Designing a minibinder against a DUF3291 domain-containing protein

The target, a DUF3291 domain-containing protein from Alphaproteobacteria: MAIAQMNWGRMKFAPNDARAREFMGNLATVYELAEQHPGFIWRIPDGVIASELSSKGFDNRMSATVSVWQGVEALRDYTFNTMHGAFLNRTSEWFEKVEGPQLVIWAVNADSRPSFLDAWDRLQHLKLNGPSDKGYDWPAQNHGQQ

The starting binder, 65 residues long: SNEEKVAEKQEIMQDIIDVFQAIREIIRENPDGDNEEAKEIIKLLKEIQKELFDELEEVLEEMAQ

Predicted starting complex, target first:
């Protein structure tokens, strides 16, 4: 069963700000590598997601990614083994602290191409109602649950 | 130099992509996912991948100077 995910954050600086240049370059590198990951299926193209964000009324500090993966373990492997240490340690330098979930995951067919607007509705459902088949956060997978 | 760091970044990225492709091929050849030798090889490739991402981080930090 394939899955879709959406993650979002609010950047401290606009993408064209000199203070964001390093982060934007690093993000582009991460996206290029994600698209080559063996469990990767598809991601909303940059222009398409920018258009959806604008239509929803978000400013240019809103950063969101919507993608489809072979499964949750492929997404987990990419997120924690690819971005771990190298990129995740520095999120507080580039993103504001926000309240509520910043990630939503749901089951899809592998040929599904979800929109940001649908993903955002699923994130709001997760925020208000908790995990369900409409959307969930990282499922418990480790044997040493903390 | 900046040119040397850009070349180094691109070499590391290509090595990471090569590891991804190796893992993809093993998965394709073992669709059931029950082959223990294949699982062990993938684990070793992921260890190499982790080292490559550590190297990439170092280069990216140096380029930000």
């Amino acid at each position: 069963m394939a899955i879709a995910q959406m993650n979002w954050g609010r950047m401290k600086f606009a993408p064209n700000d000199a203070r964001a240049r390093e982060f934007m370059g690093n993000l582009a590198t991460v996206y290029e590598l994600a698209e080559q990951h063996p469990g990767f299926i598809w991601r909303i193209p940059d222009g398409v997601i920018a258009s959806e964000l604008s239509s929803k009324g978000f400013d240019n500090r809103m950063s969101a990614t919507v993608s489809v993966w072979q499964g949750v373990e492929a997404l987990r492997d990419y997120t924690f083994n690819t971005m771990h240490g190298a990129f995740l340690n520095r999120t507080s330098e580039w993103f504001e602290k926000v309240e509520g979930p910043q990630l939503v995951i749901w089951a899809v067919n592998a040929d599904s191409r979800p929109s940001f607007l649908d993903a955002w509705d699923r994130l709001q459902h997760l925020k208000l109602n908790g995990p369900s088949d409409k959307g969930y956060d990282w499922p418990a997978q480790n044997h040493g649950q903390q | 130099s900046n040119e040397e760091k850009v070349a180094e970044k691109q070499e590391i990225m290509q090595d990471i992509i090569d590891v991804f492709q190796a893992i993809r091929e093993i998965i394709r050849e073992n669709p059931d996912g029950d082959n223990e030798e294949a699982k062990e090889i993938i684990k070793l490739l992921k260890e190499i991948q982790k080292e490559l991402f550590d190297e990439l981080e170092e280069v990216l930090e140096e380029m930000a100077q």

The binder lays two helices across a mostly helical site. On one side are target residues E22, N26, T29, E32, L33 and Q36, leading into a loop at H37 and P38. On the other are the target's A74, D77, N81, T82, M83 and A86. All structures and binding effects described here come from computation, and none has been measured. Every replacement is in the binder, and each variant is built on, and compared with, the best design so far.

1. The first variant changes F to L at position 53, E to M at position 57 and A to V at position 64, all in the second helix. Binder F53 rests on target L33 and T82, binder E57 grazes target G85 and A86, and binder A64 meets target E22. The combination is predicted to be deleterious, and the starting design stays. The variant has no reliable placement on the target, so contacts cannot tell us which replacement is responsible.

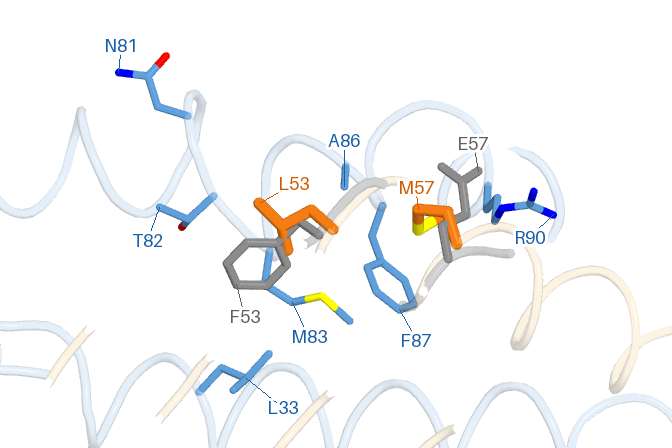
F to L at position 53 and E to M at position 57 near target L33, T82 and A86, with old side chains gray, new ones orange and target residues blue. Each close-up shows one of several predicted models, with close polar atoms joined by dashes; some don't hold up in repeat predictions, and the text doesn't count them.

2. Next come M to H at position 13, F to S at position 20 and F to Q at position 53. In the first helix, the methionine lies against target T29, E32 and L33, and binder F20 covers target Q36, H37 and P38; binder F53 sits on target L33 and T82. This set is predicted to be harmful and is dropped. No dependable binding geometry emerges, perhaps because three hydrophobic interface residues become polar at once.

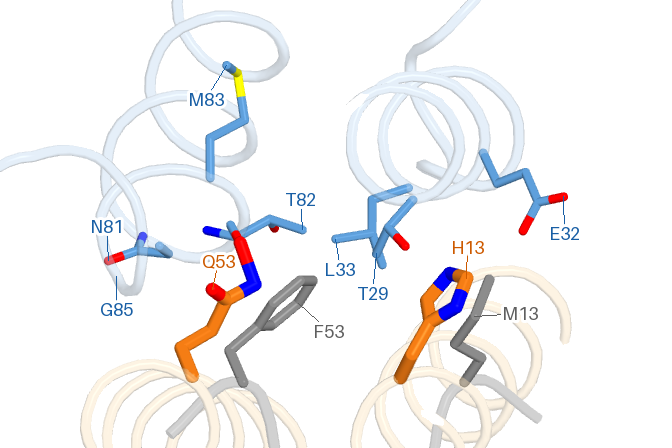
F to Q at position 53 and M to H at position 13, with target T29, E32, L33 and T82.

3. This variant pairs R to F at position 24 with E to F at position 57. The arginine, in the first helix, hydrogen-bonds to the backbone of target Q36 and H37 and leans on P38, while the glutamate only brushes target G85 and A86. The pair is predicted to be deleterious and is not kept. Phenylalanine cannot make those hydrogen bonds, but with the docking uncertain, the cause remains open.

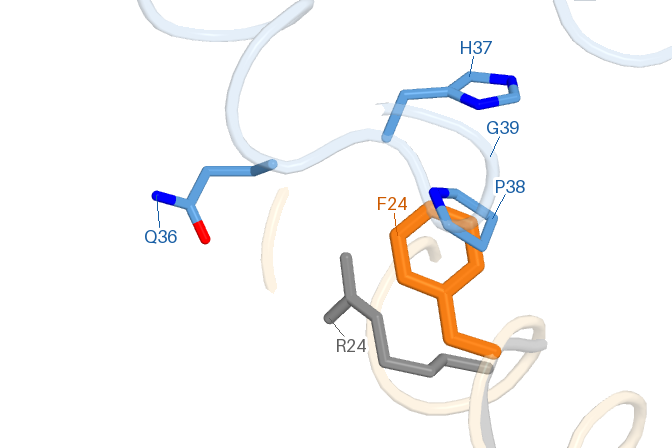
R to F at position 24, overlaid on the earlier pose beside target Q36, H37 and P38.

4. Here the replacements are K to E at position 9, F to A at position 20 and F to V at position 53. The first-helix lysine hydrogen-bonds to target T29, and the phenylalanines cover the target's Q36 to P38 stretch and its L33 and T82, respectively. Together the changes are predicted to be harmful, so they are discarded. The binder finds no convincing orientation; shrinking both rings while reversing a charge may remove too much support at once.

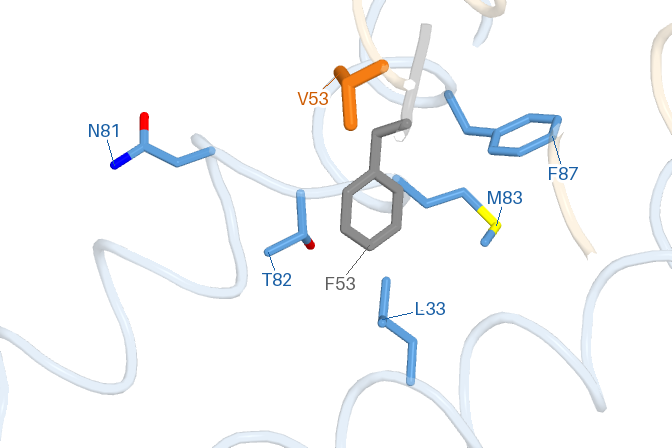
F to V at position 53 among target L33, T82 and M83.

5. The next variant takes R to L at position 24, L to F at position 56 and E to S at position 57. The arginine engages the backbone of target Q36 and H37. In the second helix, the leucine just reaches target T29 and L33, and the glutamate skims target G85 and A86. The result is predicted to be deleterious, leaving the starting design in place. There is no trustworthy complex to inspect, though lost hydrogen bonds without compensating packing are one possible cause.

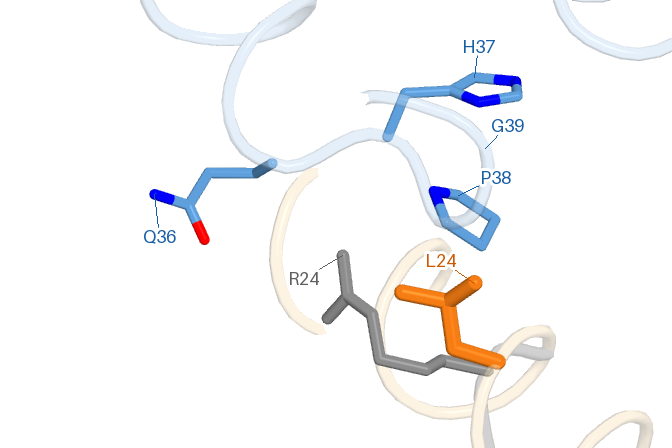
R to L at position 24, superimposed on the earlier pose near target Q36, H37 and P38.

6. Two neighbours on the first helix change together, F to H at position 20 and R to M at position 24. Both original residues contact target Q36, H37 and P38. This variant is predicted to be harmful and is set aside. Its position on the target is unresolved, but I suspect that a more polar ring and the loss of arginine's hydrogen-bond donors leave that patch poorly held.

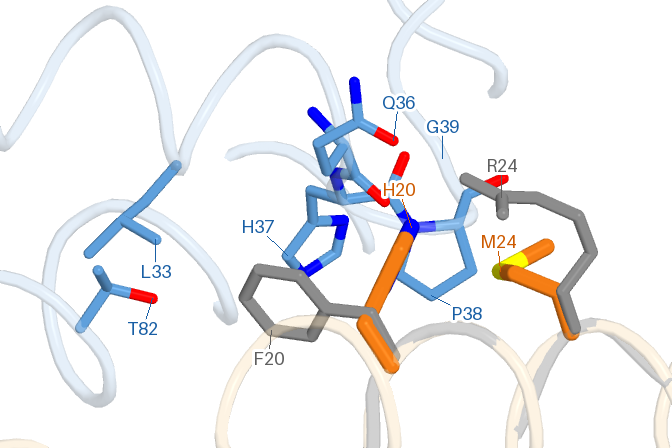
F to H at position 20 and R to M at position 24, laid onto the earlier pose by target Q36, H37 and P38.

7. On the second helix, the changes are E to H at position 57 and L to W at position 60. The glutamate has only glancing contact with target G85 and A86, as does the leucine with target N26. The effect is predicted to be deleterious, and neither is retained. The modelled docking is unreliable, so crowding by the bulky tryptophan is only a guess.

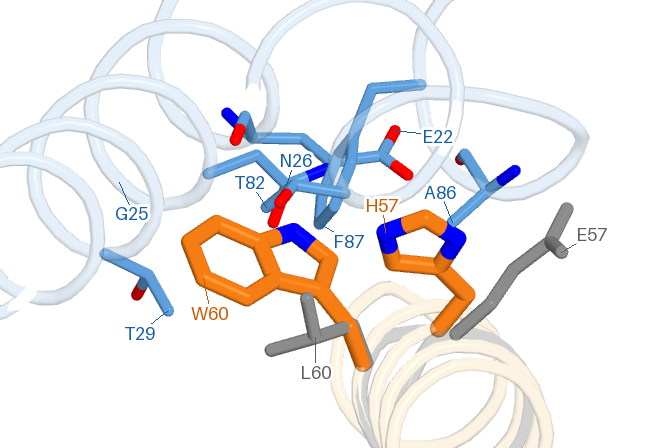
L to W at position 60 and E to H at position 57, overlaid on the earlier pose near target N26, T29 and A86.

8. Two glutamines are replaced, Q to K at position 10 and Q to R at position 49. The former, in the first helix, has no steady target contact; the latter, in the second, hardly reaches target D77 and N81. The pair is predicted to be beneficial and gives the best design so far. Binder R49 now forms a salt bridge with target D77, while binder K10 has no stable partner. A longer, positive side chain reaching the carboxylate is the likely explanation, although the two replacements are not tested separately.

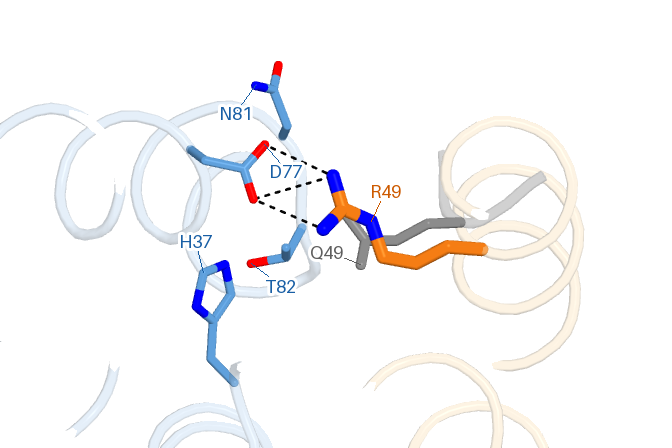
Q to R at position 49, with target H37, D77, N81 and T82.

9. From that design come F to M at position 20, R to E at position 24 and R to E at position 49. Binder F20 and R24 sit against the target's Q36 to P38 stretch, and binder R49 pairs with target D77. This is predicted to be strongly harmful and is rejected. No credible complex forms in the model. A glutamate at position 49 cannot keep the salt bridge and may repel target D77, possibly compounding changes at the loop.

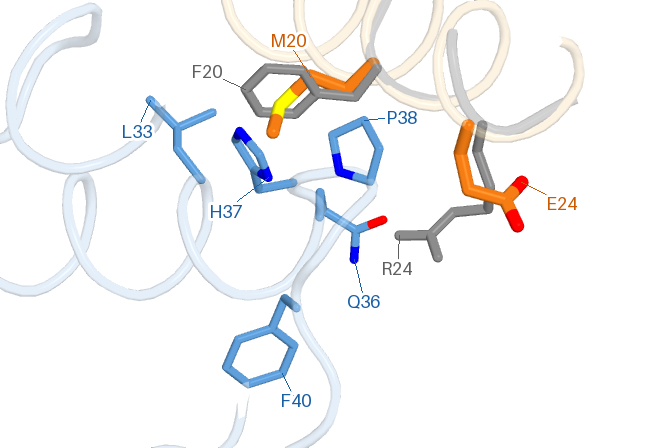
F to M at position 20 and R to E at position 24, placed on the earlier pose with target Q36, H37 and P38.

10. This variant combines F to S at position 20, Q to K at position 21 and L to D at position 44. The phenylalanine lies over target H37 and P38, the glutamine grazes target Q36, and the second-helix leucine has no lasting target contact. The set is predicted to be severely deleterious and goes no further. Its binding geometry is undefined. Serine offers little packing surface, and aspartate in place of a helical leucine may destabilize the binder itself.

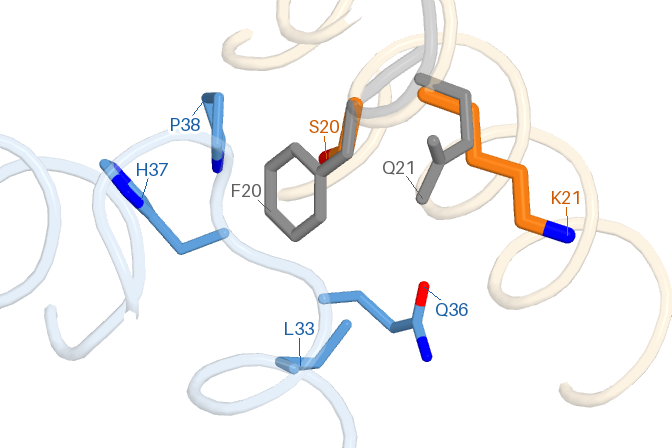
F to S at position 20 and Q to K at position 21 beside target L33, Q36, H37 and P38.

11. Toward opposite ends of the second helix are E to A at position 37 and A to N at position 64. The glutamate has no regular target partner, and the alanine touches target E22. These replacements are predicted to be helpful, and both carry forward. Binder N64 still meets target E22 and binder A37 gains no steady contact, so the contacts do not explain the improvement.

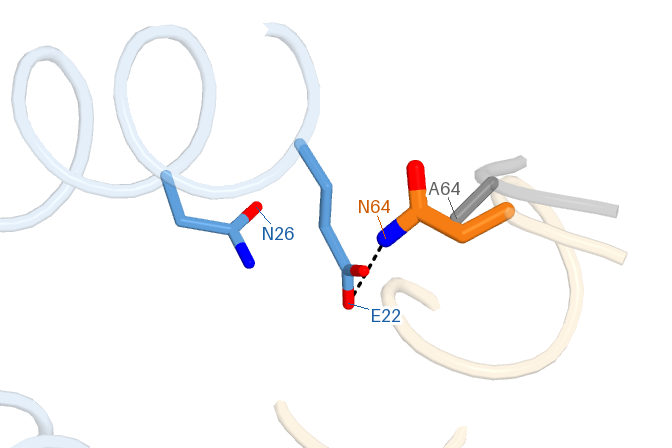
A to N at position 64, with target E22 and N26.

12. Next are F to T at position 20, R to F at position 24 and E to H at position 61. Binder F20 at this stage contacts target L33, Q36, H37 and P38, and binder R24 still hydrogen-bonds to the backbone there. The second-helix glutamate has no steady target contact. The combination is predicted to be strongly beneficial and becomes the best design so far. Binder T20 keeps target H37 and P38, while binder F24 spans target H37, P38, A74 and D77, joining the two sides of the site. Binder H61 has no stable partner. Elsewhere, binder E57 settles against target G85, while binder I16, I23 and F53 lose contact with target L33, P38 and M83, respectively. Phenylalanine at 24 also appears in variant 3, so context seems to matter: the smaller threonine may make room for the ring to seat.

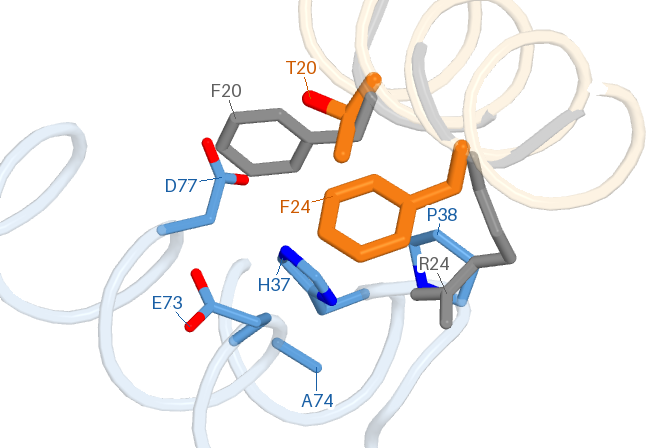
R to F at position 24 and F to T at position 20, with the old binder laid onto the new pose near target H37, P38, A74 and D77.

13. This variant makes D to L at position 32, F to Y at position 53 and N to H at position 64. The aspartate, in the binder's loop, brushes target G144, and the phenylalanine rests on target L33 and T82. The asparagine touches target E22 and now hydrogen-bonds to target N26. The net effect is predicted to be neutral, and the changes are not adopted. Binder Y53 shifts to target N81, binder H64 keeps its predecessor's contacts and adds target G25, and binder L32 has no steady partner. Binder E57 loses target G85. Small gains and losses may cancel.

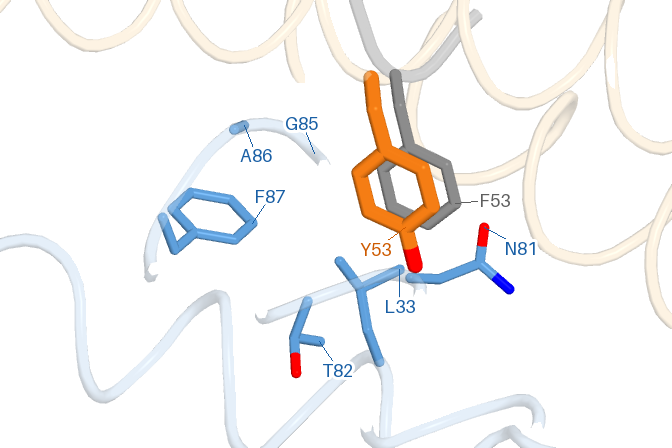
F to Y at position 53 near target L33, N81 and T82.

14. Now the replacements are T to G at position 20, F to R at position 24 and E to F at position 57. The threonine and phenylalanine share target H37 and P38, the ring also reaches target A74 and D77, and the glutamate lies on target G85. This variant is predicted to be very harmful and is abandoned. It cannot be placed with any certainty. Plausibly, glycine weakens the helix and removes side-chain packing just as the neighbouring ring is lost.

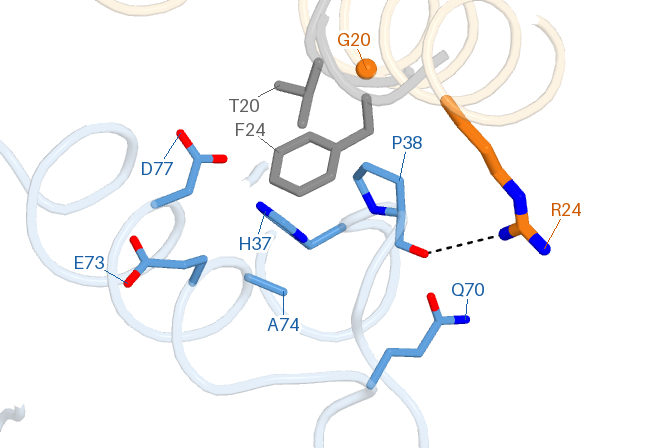
F to R at position 24 and T to G at position 20, with target H37, P38, A74 and D77.

15. The next set is Q to K at position 21, K to S at position 46 and F to V at position 53. The glutamine skims target P38, the second-helix lysine by now only grazes target D77, and the phenylalanine covers target L33 and T82. The set is predicted to be beneficial, and all three are kept. Binder V53 touches only target T82, binder K21 lightly meets target Q36 and P38, and binder S46 has no steady contact. Meanwhile, binder I16 regains target L33 and binder L56 and L60 close onto target M83, though binder E57 leaves target G85. The smaller valine may let the surrounding aliphatic residues approach. Since it also occurs in variant 4, and binder K21 in variant 10, neither guarantees a gain.

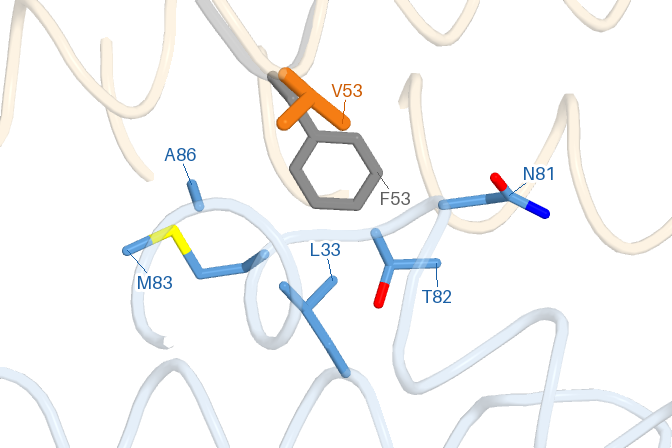
F to V at position 53, with target L33, N81, T82, M83 and A86.

16. This variant carries M to V at position 13, F to D at position 24 and E to F at position 57. The methionine contacts target T29 and E32, the phenylalanine spans target H37, P38, A74 and D77, and the glutamate now rests on target A86. Overall it is predicted to be harmless but brings no gain, so the best design so far stands. Binder V13 keeps only target E32, binder D24 keeps only target P38, and binder L56 loses target M83. Binder F57, however, nestles against target M83 and F87. That hydrophobic contact may offset the losses, although the same replacement accompanies poorer predictions in variants 3 and 14.

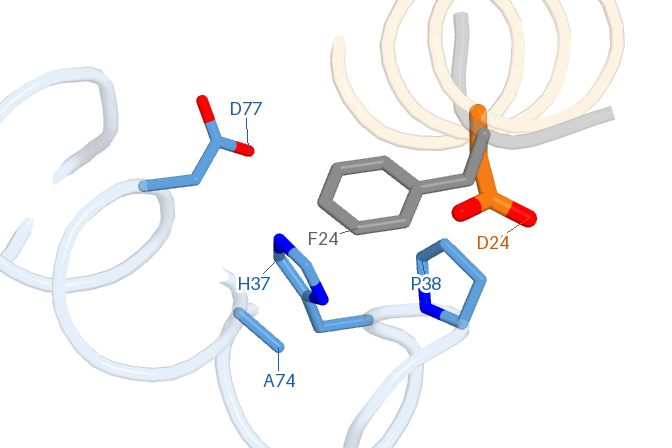
F to D at position 24 beside target H37, P38, A74 and D77.

17. Here the changes are M to P at position 13, L to F at position 56 and L to M at position 60. The methionine lies on target T29 and E32, both leucines contact target M83, and binder L60 also meets target N26. The outcome is predicted to be strongly deleterious, and none is kept. No reliable arrangement is found. Proline probably disrupts the first helix, and reshaping both leucines may spoil the fit around target M83.

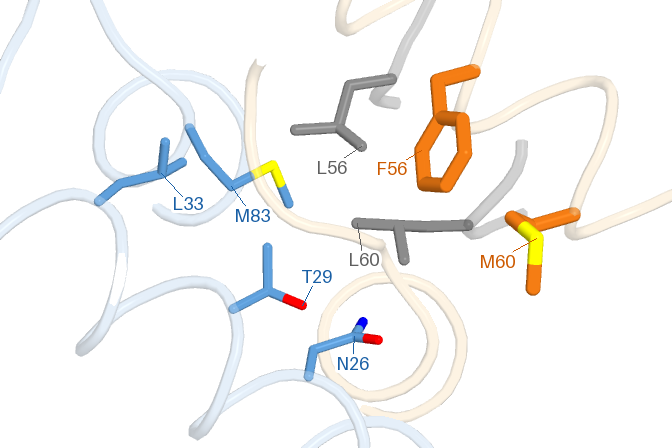
L to M at position 60 and L to F at position 56, superimposed on the earlier pose near target N26, T29, L33 and M83.

The best design overall is variant 15, which also carries the replacements from variants 8, 11 and 12. It is predicted to bind far better than the starting design, and its interface is modelled with confidence.

Its sequence: SNEEKVAEKKEIMQDIIDVTKAIFEIIRENPDGDNEAAKEIIKLLSEIRKELVDELEEVLHEMNQ

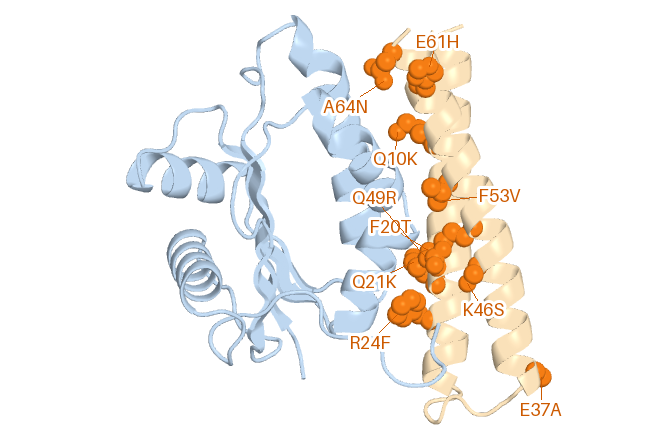
The whole final complex, with the target pale blue, the binder pale orange and side chains that differ from the start shown as orange spheres.

For this target, the predictions favor a largely hydrophobic binding face with one well-placed positive charge. On the first helix, binder M13, I16 and I17 supply nonpolar side chains along target T29, E32, L33 and Q36. A compact threonine at position 20 with a phenylalanine at 24 covers target H37 and P38 and extends to target A74 and D77. On the second helix, arginine at 49 pairs with target D77 and hydrogen-bonds to the backbone of target N81. Valine at 53 and leucines at 56 and 60 fit around target T82 and M83, while binder E57 and N64 line the edge at target A86 and E22.

The predictions disfavor combinations that put glycine, alanine or serine at binder position 20, a negative charge at 49, proline at 13, aspartate at 44, or aromatic bulk at 56 or 60. Each of these was tried alongside other replacements, so they are cautions and not isolated effects. Side-chain size seems best judged together with the surrounding residues, since phenylalanine at 24 and valine at 53 each appear in both favored and disfavored variants.